# Fitting a helical minibinder to a DUF2591 protein

The surface this binder covers is a stretch of β-strands and an adjoining loop on a DUF2591 domain-containing protein. The strands offer backbone groups and a mix of polar, charged and aromatic side chains, while the loop presents a leucine and a tryptophan.

Target sequence: MTEPIKLNKMRTSELTGAALDWAVAKCEGMSRLDERVTSEGVSWAGDFFQPSKHWSEGGPIIERERISTEWSSLWNCWTARDLRNAAFSFTGPTPLIAAMRCFVASRLGEEVEVPDELA

Starting binder, 78 residues: SMGFLERLEAKFREELDRDLAVLLNEHGVKEELVEKLSERGFDIMYEVYDEAEEDDTVEEVNRRALQRTAKVVMAVLQ

Here is the predicted structure of the unmutated complex.
């Protein structure tokens, strides 16, 4: 019998790495019992889901959700915007990170609960 | 087709709105302040437009306006 995963509240704009990937997986309904949470992300039977690092995984989400990414000289980093809601604009050090933060915020809001080991 | 000022206004509006929305979504800045910063940004854009030389492009004027606006935004955030 396993203990429940302890959750910690984080701002969506601060999510990165495994925490961000986990939040994206949650939005995608990827919550299987054989799921493993590690510092490198969420895995299912040894396959990692890392949409914030791999275009092959994040790109389909960007396309489906109609997320725009652009460089911002004001913020000196990437921004991502939901084309269906122009007031939803998020930053990141890469286009994928900014876009995944934007996606997570659109689905879960500006705060999300993530496993403590990922916080 | 659109004239110089109309193209400048459209380009500046789009980029400014995107950048200022970050203040709302990531910095907890109230909508009232964002609106005031937007108004100030447009005042700055018109000042830069008035200072522009005949051979300046929309892109050059837009860039100057955004840079000047960014200085105001960053000063407010301090």

The binder's first helix runs past target E70, the loop bearing L74 and W75, and the strand from S89 to T91. Its third helix also meets the loop. All structures and binding outcomes here come from computation, not measurement.

Each candidate makes one replacement in the parent, the best design up to that point.

## The first helix, between strand and loop

What does N25S do to an asparagine that hydrogen-bonds to the backbone of target A87 and S89 and rests against F90?

Prediction: The candidate is more likely to bind, by the model, and becomes the parent. Serine keeps the same contacts, perhaps at a lower cost because it has less flexibility to lose.

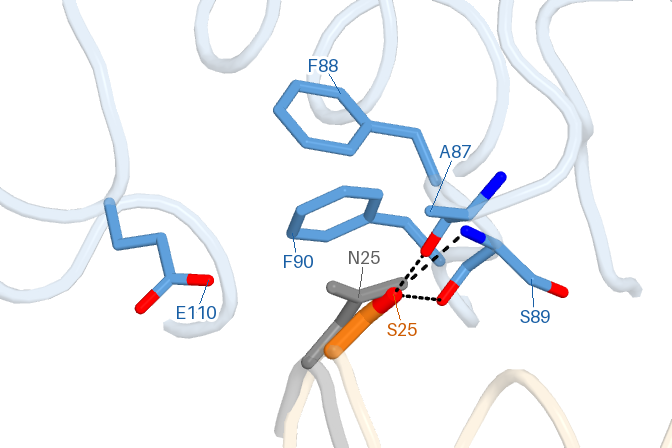
N25S, with the old side chain in gray, the new one in orange, and target A87, F88, S89, F90 and E110 in blue. In every panel, a dashed line is a polar contact in that particular model; the text goes by what most predictions agree on, which may be fewer bonds.

Binder V22 sits against target W75, S89 and T91. How does V22W fare?

Prediction: Computed affinity decreases sharply, so valine stays. The model finds no reliable placement for the binder, suggesting that an indole ring is too bulky for this space.

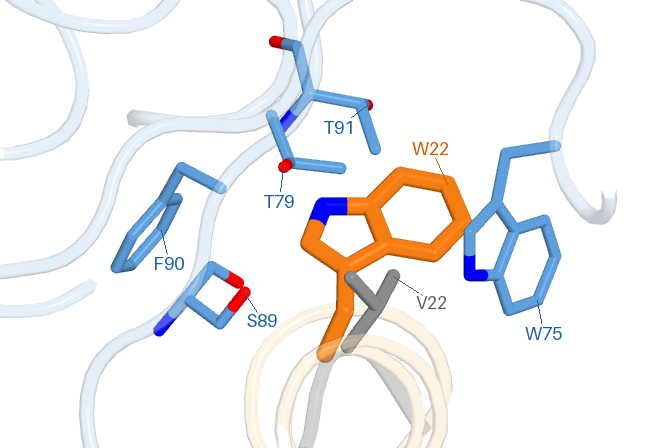
V22W laid onto the parent's pose, near target W75, S89 and T91.

What follows from H27N, which replaces a histidine lying against target W75?

Prediction: The candidate is predicted to bind more weakly and is set aside. Asparagine makes no lasting contact, and binder R18 and S25 lose hydrogen bonds to the target backbone, while binder L77 leaves target W75. The histidine ring may help steady this parent's pose.

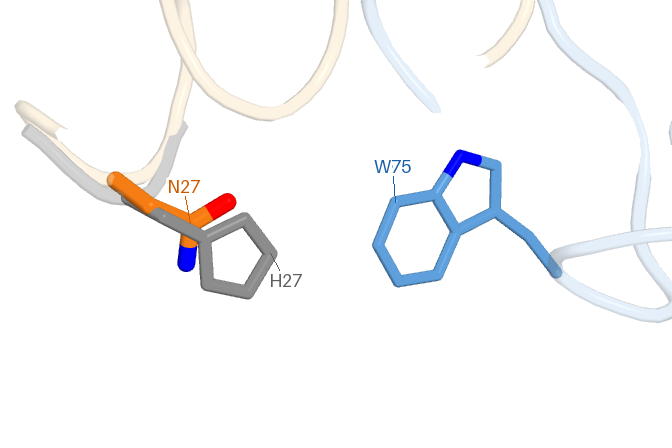
H27N beside target W75.

Back at the valine touching target W75, S89 and T91, what does V22M do?

Prediction: The replacement is computed to be strongly unfavorable and is dropped. No dependable complex emerges. Methionine is hydrophobic too, so the likely problem is its length or its lack of valine's compact branching.

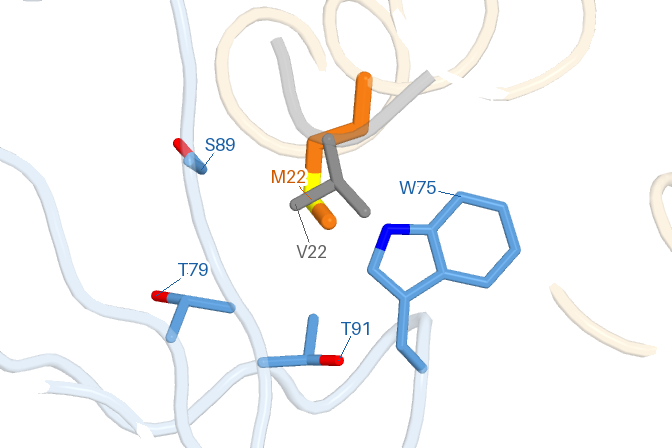
V22M among target W75, T79, S89 and T91.

Binder L24 has no consistent contact with the target. What happens with L24P?

Prediction: Modelled affinity increases, and P24 is carried forward. Proline only grazes target F88 and E110, but other residues adjust. Binder A21 gains a backbone-to-backbone hydrogen bond with target S89, binder S25 meets target F88, and binder L66 meets target S73. Meanwhile, binder S25, H27 and M74 lose contacts with target A87, W75 and L74, respectively. Proline often bends helices, and a local change of shape may suit this strand.

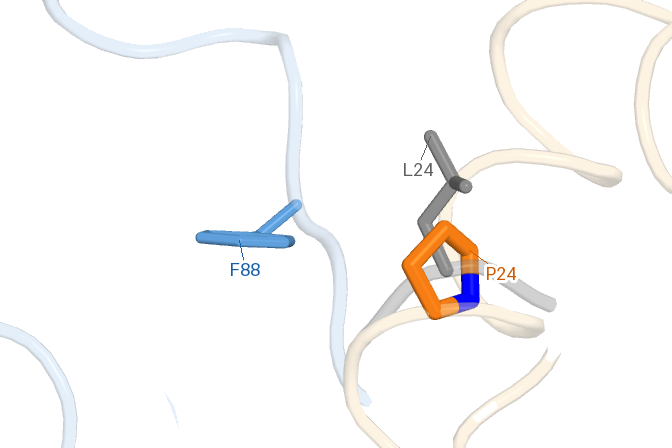
L24P next to target F88.

Binder E26 touches target S13, F90 and T91, hydrogen-bonding to both the backbone and side chain of T91. What is the effect of E26Q?

Prediction: This candidate is predicted to bind more tightly and takes over as parent. Glutamine preserves those contacts, although the bond between binder A21 and target S89 disappears. A neutral amide probably costs less to withdraw from water than a carboxylate with no salt-bridge partner.

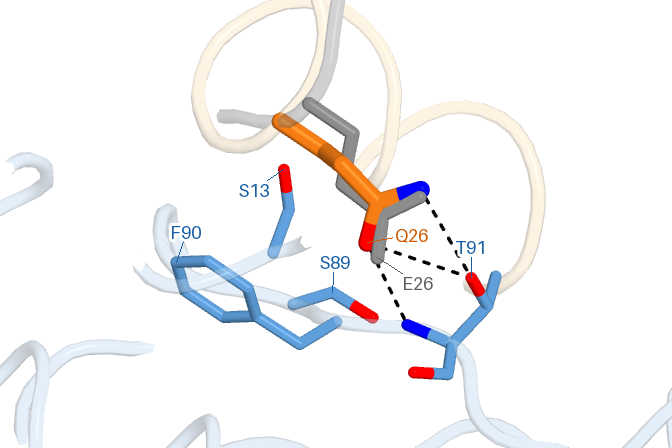
E26Q with target S13, S89, F90 and T91.

## Where the first helix meets the loop

Binder D19 hydrogen-bonds to target S72, lies against L74 and W75, and has a backbone-mediated hydrogen bond with W75. How does D19L compare?

Prediction: By the model, the candidate is far less likely to bind, and aspartate stays. Leucine retains the loop contacts but cannot hydrogen-bond to target S72. Binder A21 and P24 gain contacts, while V22, S25 and L66 lose some. The polar link to target S72 may help hold the helix in register.

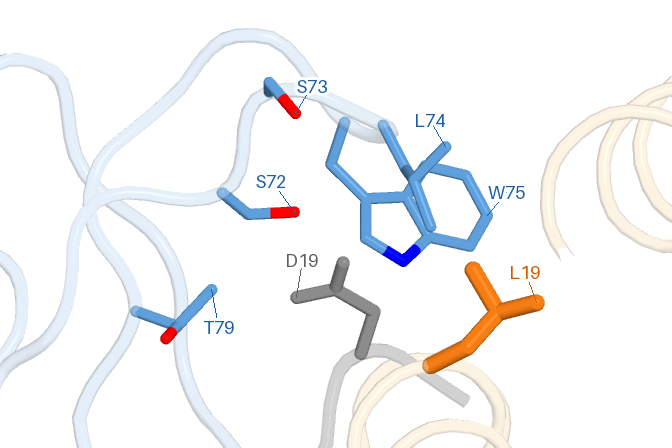
D19L facing target S72, L74 and W75.

What does L23V do where the binder's leucine leans on target W75?

Prediction: Expected affinity decreases steeply, so the parent keeps leucine. The binding arrangement becomes uncertain. Valine is shorter and less suited to helices, and either property could undermine packing against the tryptophan.

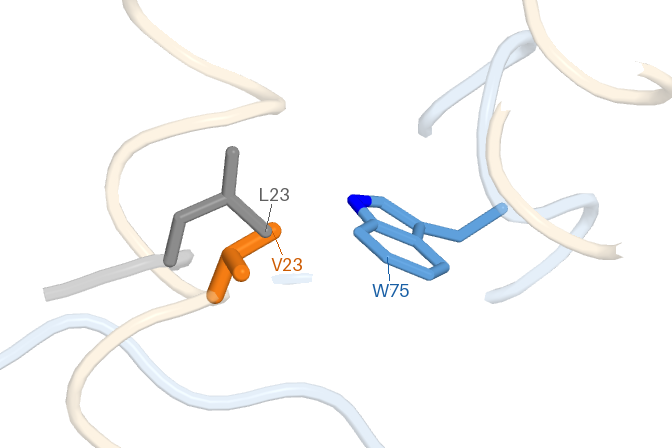
L23V alongside target W75.

## The third helix against the loop

Binder L66 contacts target S73. What comes of L66E?

Prediction: This replacement is computed to be highly unfavorable and is not kept. The model cannot place the binder with confidence, possibly because a negative charge pressed against the loop loses water without gaining a partner.

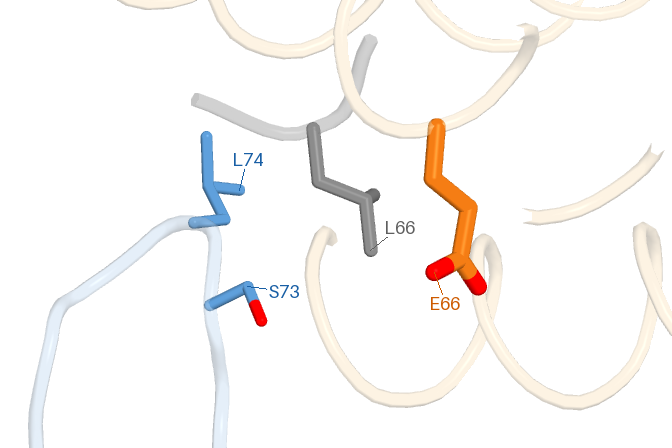
L66E near target S73 and L74.

One turn along, binder A70 rests its methyl group on target L74. How does A70M fare?

Prediction: The candidate is predicted to bind much more weakly and is discarded. Methionine reaches both target L74 and W75, but the binder shifts. Although binder A21 and P24 gain strand contacts, D19 loses its bond to target S72 and its packing against W75, and binder V22 leaves target S89. The added bulk seems to push the first helix out of place.

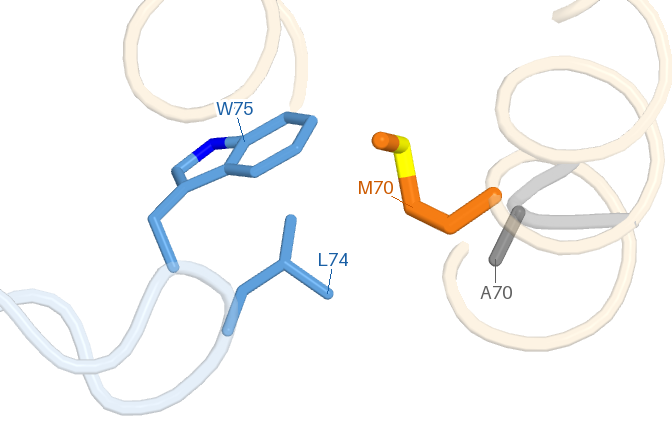
A70M by target L74 and W75, with the parent laid onto the new pose.

And A70V, at the same alanine beside target L74?

Prediction: Binding is much less likely, by the model, and the parent is unchanged. There is no trustworthy pose to inspect, but valine's branch close to the backbone may crowd the loop.

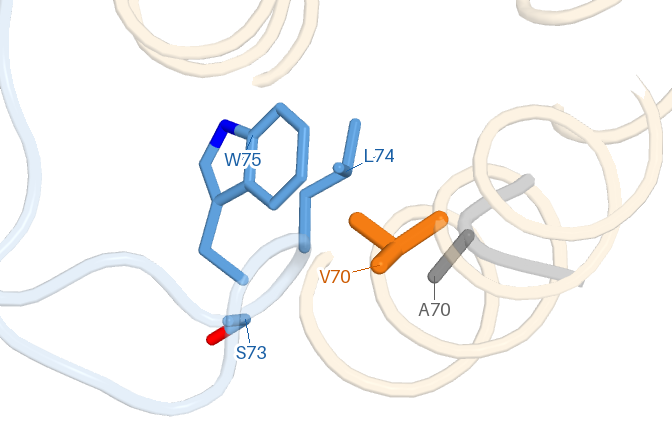
A70V laid onto the parent's pose, with target S73, L74 and W75.

What about A70G, which removes the methyl group touching target L74?

Prediction: The replacement is computed to be favorable, and G70 joins the parent. Glycine only brushes target L74. It usually makes helices less stable, but alongside the methionine and valine results, this suggests that room for the loop matters more here.

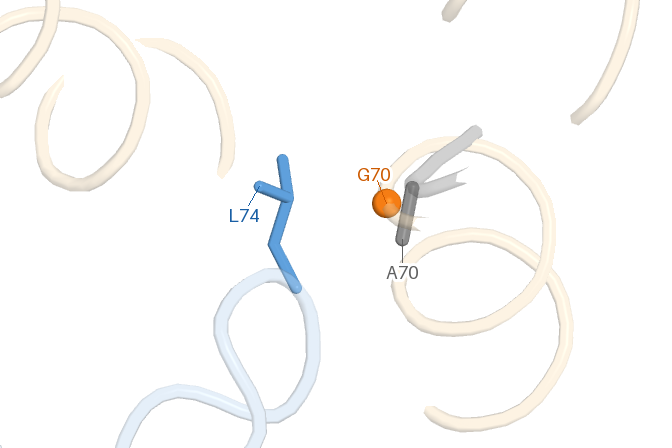
A70G opposite target L74.

Binder L77 sits against target W75. What does L77F change?

Prediction: Computed affinity decreases, so leucine remains. Phenylalanine forms no persistent contact with the target. Aromatic rings can stack, but the geometry here apparently does not bring them together.

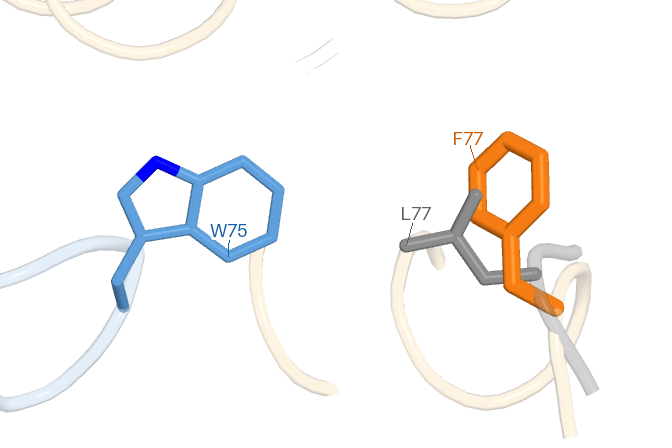
L77F and target W75.

## Around the target's E70 to W75 segment

How does D19E affect the aspartate that bonds to target S72 and nestles against L74 and W75?

Prediction: The candidate is expected to bind far more weakly and is dropped. Glutamate forms a salt bridge with target R81 and a hydrogen bond with W75, but loses S72 and approaches negatively charged E70. Binder R18 and Q26 gain polar contacts, while V22 comes away from target W75 and T91. Together with D19L, this suggests the position needs both aspartate's polarity and its short reach.

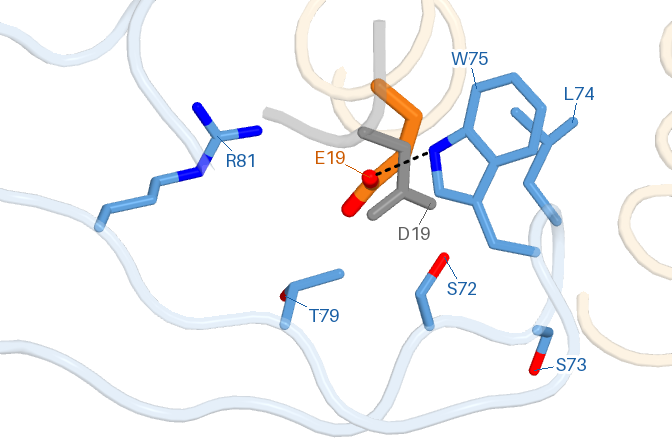
D19E among target S72, L74, W75 and R81.

Binder L66 now touches both target S73 and L74. What follows from L66H?

Prediction: Modelled affinity is about the same, and the parent keeps leucine. Histidine touches the same residues. The site may accept differently shaped side chains that can stay neutral, unlike glutamate.

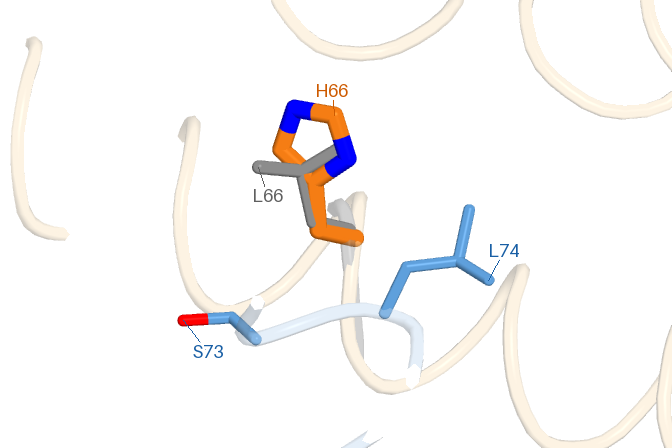
L66H against target S73 and L74.

What happens with N62S, at a third-helix asparagine with no regular target partner?

Prediction: The candidate is about as likely to bind, by the model, and is not carried forward. Serine also stays clear of the target, which probably explains the result, although binder V73 picks up a contact with target L74.

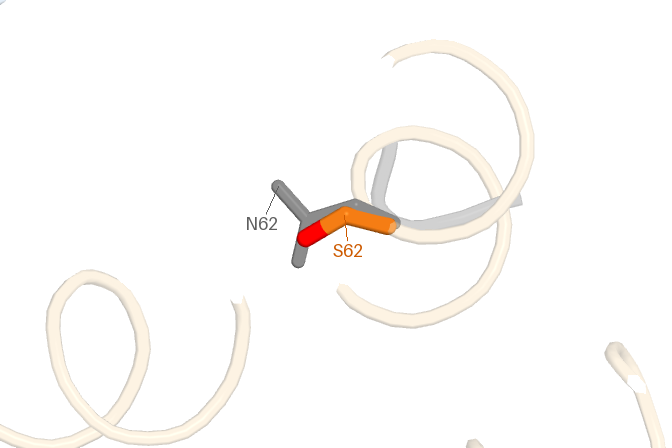
N62S, with no target residue close enough to be drawn.

## The first helix over the strands

Binder R18 lies against target E70 and R81. How does R18L fare?

Prediction: Computed affinity decreases greatly, and arginine stays. No well-defined pose is found. Leucine is presumably a poor match for this charged patch, where arginine offers length and a positive charge near target E70.

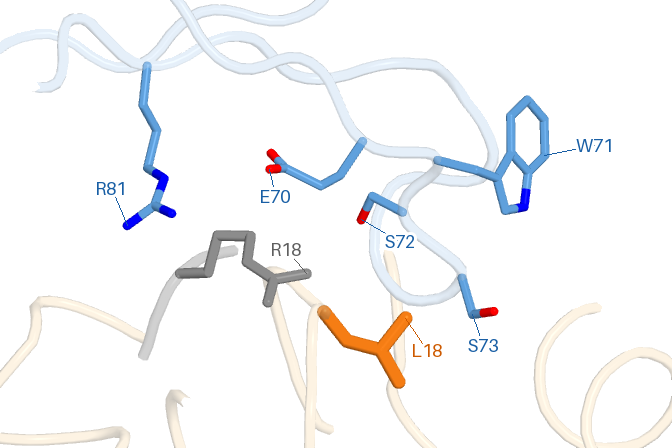
R18L laid onto the parent's pose, near target E70, S72 and R81.

What does V22K do to the valine's contacts with target W75, S89 and T91?

Prediction: The candidate is predicted to bind more weakly, so valine is retained. Lysine touches only target W75. Binder R18 gains a salt bridge with target E70, and binder L16 and L20 reach target L74, but binder S25 and Q26 lose their bonds to the strand's backbone. As with tryptophan and methionine, a longer side chain seems to fit poorly.

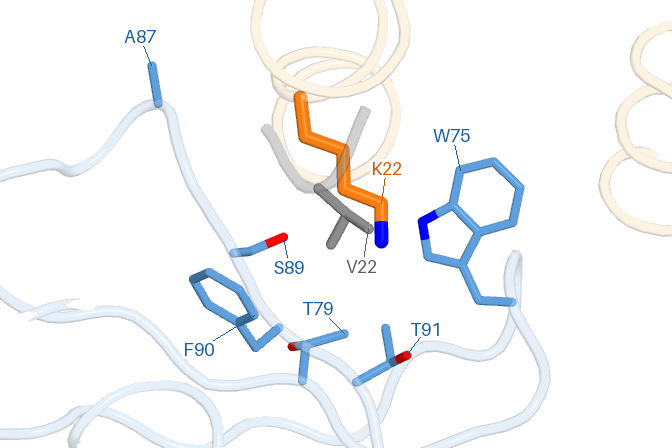
V22K with target W75, S89, F90 and T91.

## The whole interface

The best design carries L24P/N25S/E26Q/A70G. It is predicted to bind far more tightly than the start, and its interface is modelled with confidence.

Final sequence: SMGFLERLEAKFREELDRDLAVLPSQHGVKEELVEKLSERGFDIMYEVYDEAEEDDTVEEVNRRALQRTGKVVMAVLQ

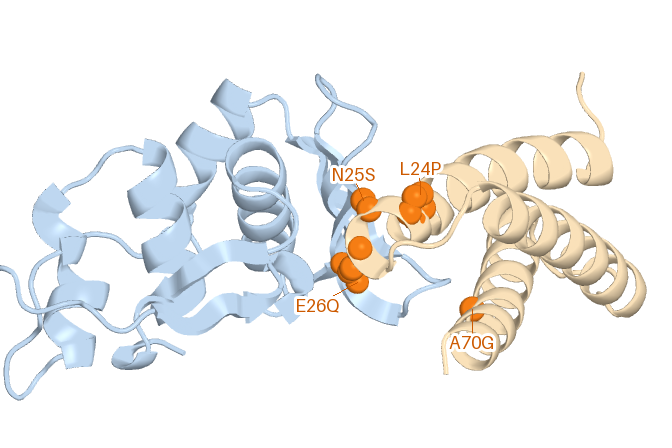
The final complex, with the target in pale blue, the binder in pale orange and the side chains that differ from the start as orange spheres.

The predictions favor an interface carried mainly by the binder's first helix. It calls for arginine at 18 beside target E70, aspartate at 19 to bond with target S72, and a compact valine at 22 and leucine at 23 against target W75. Along the target's S89 to T91 strand, neutral hydrogen-bonding residues are preferred, serine at binder position 25 and glutamine at 26, with proline before them at 24. Histidine is favored over asparagine at 27, though its direct contact does not persist.

On the third helix, the predictions favor leaving room for the target loop, with glycine at 70, leucine at 77, and leucine or histidine at 66. They argue against extra bulk at 22 or 70, a shorter side chain at 23, a negative charge at 66, leucine at 18 or 19, and even a slightly longer acid at 19.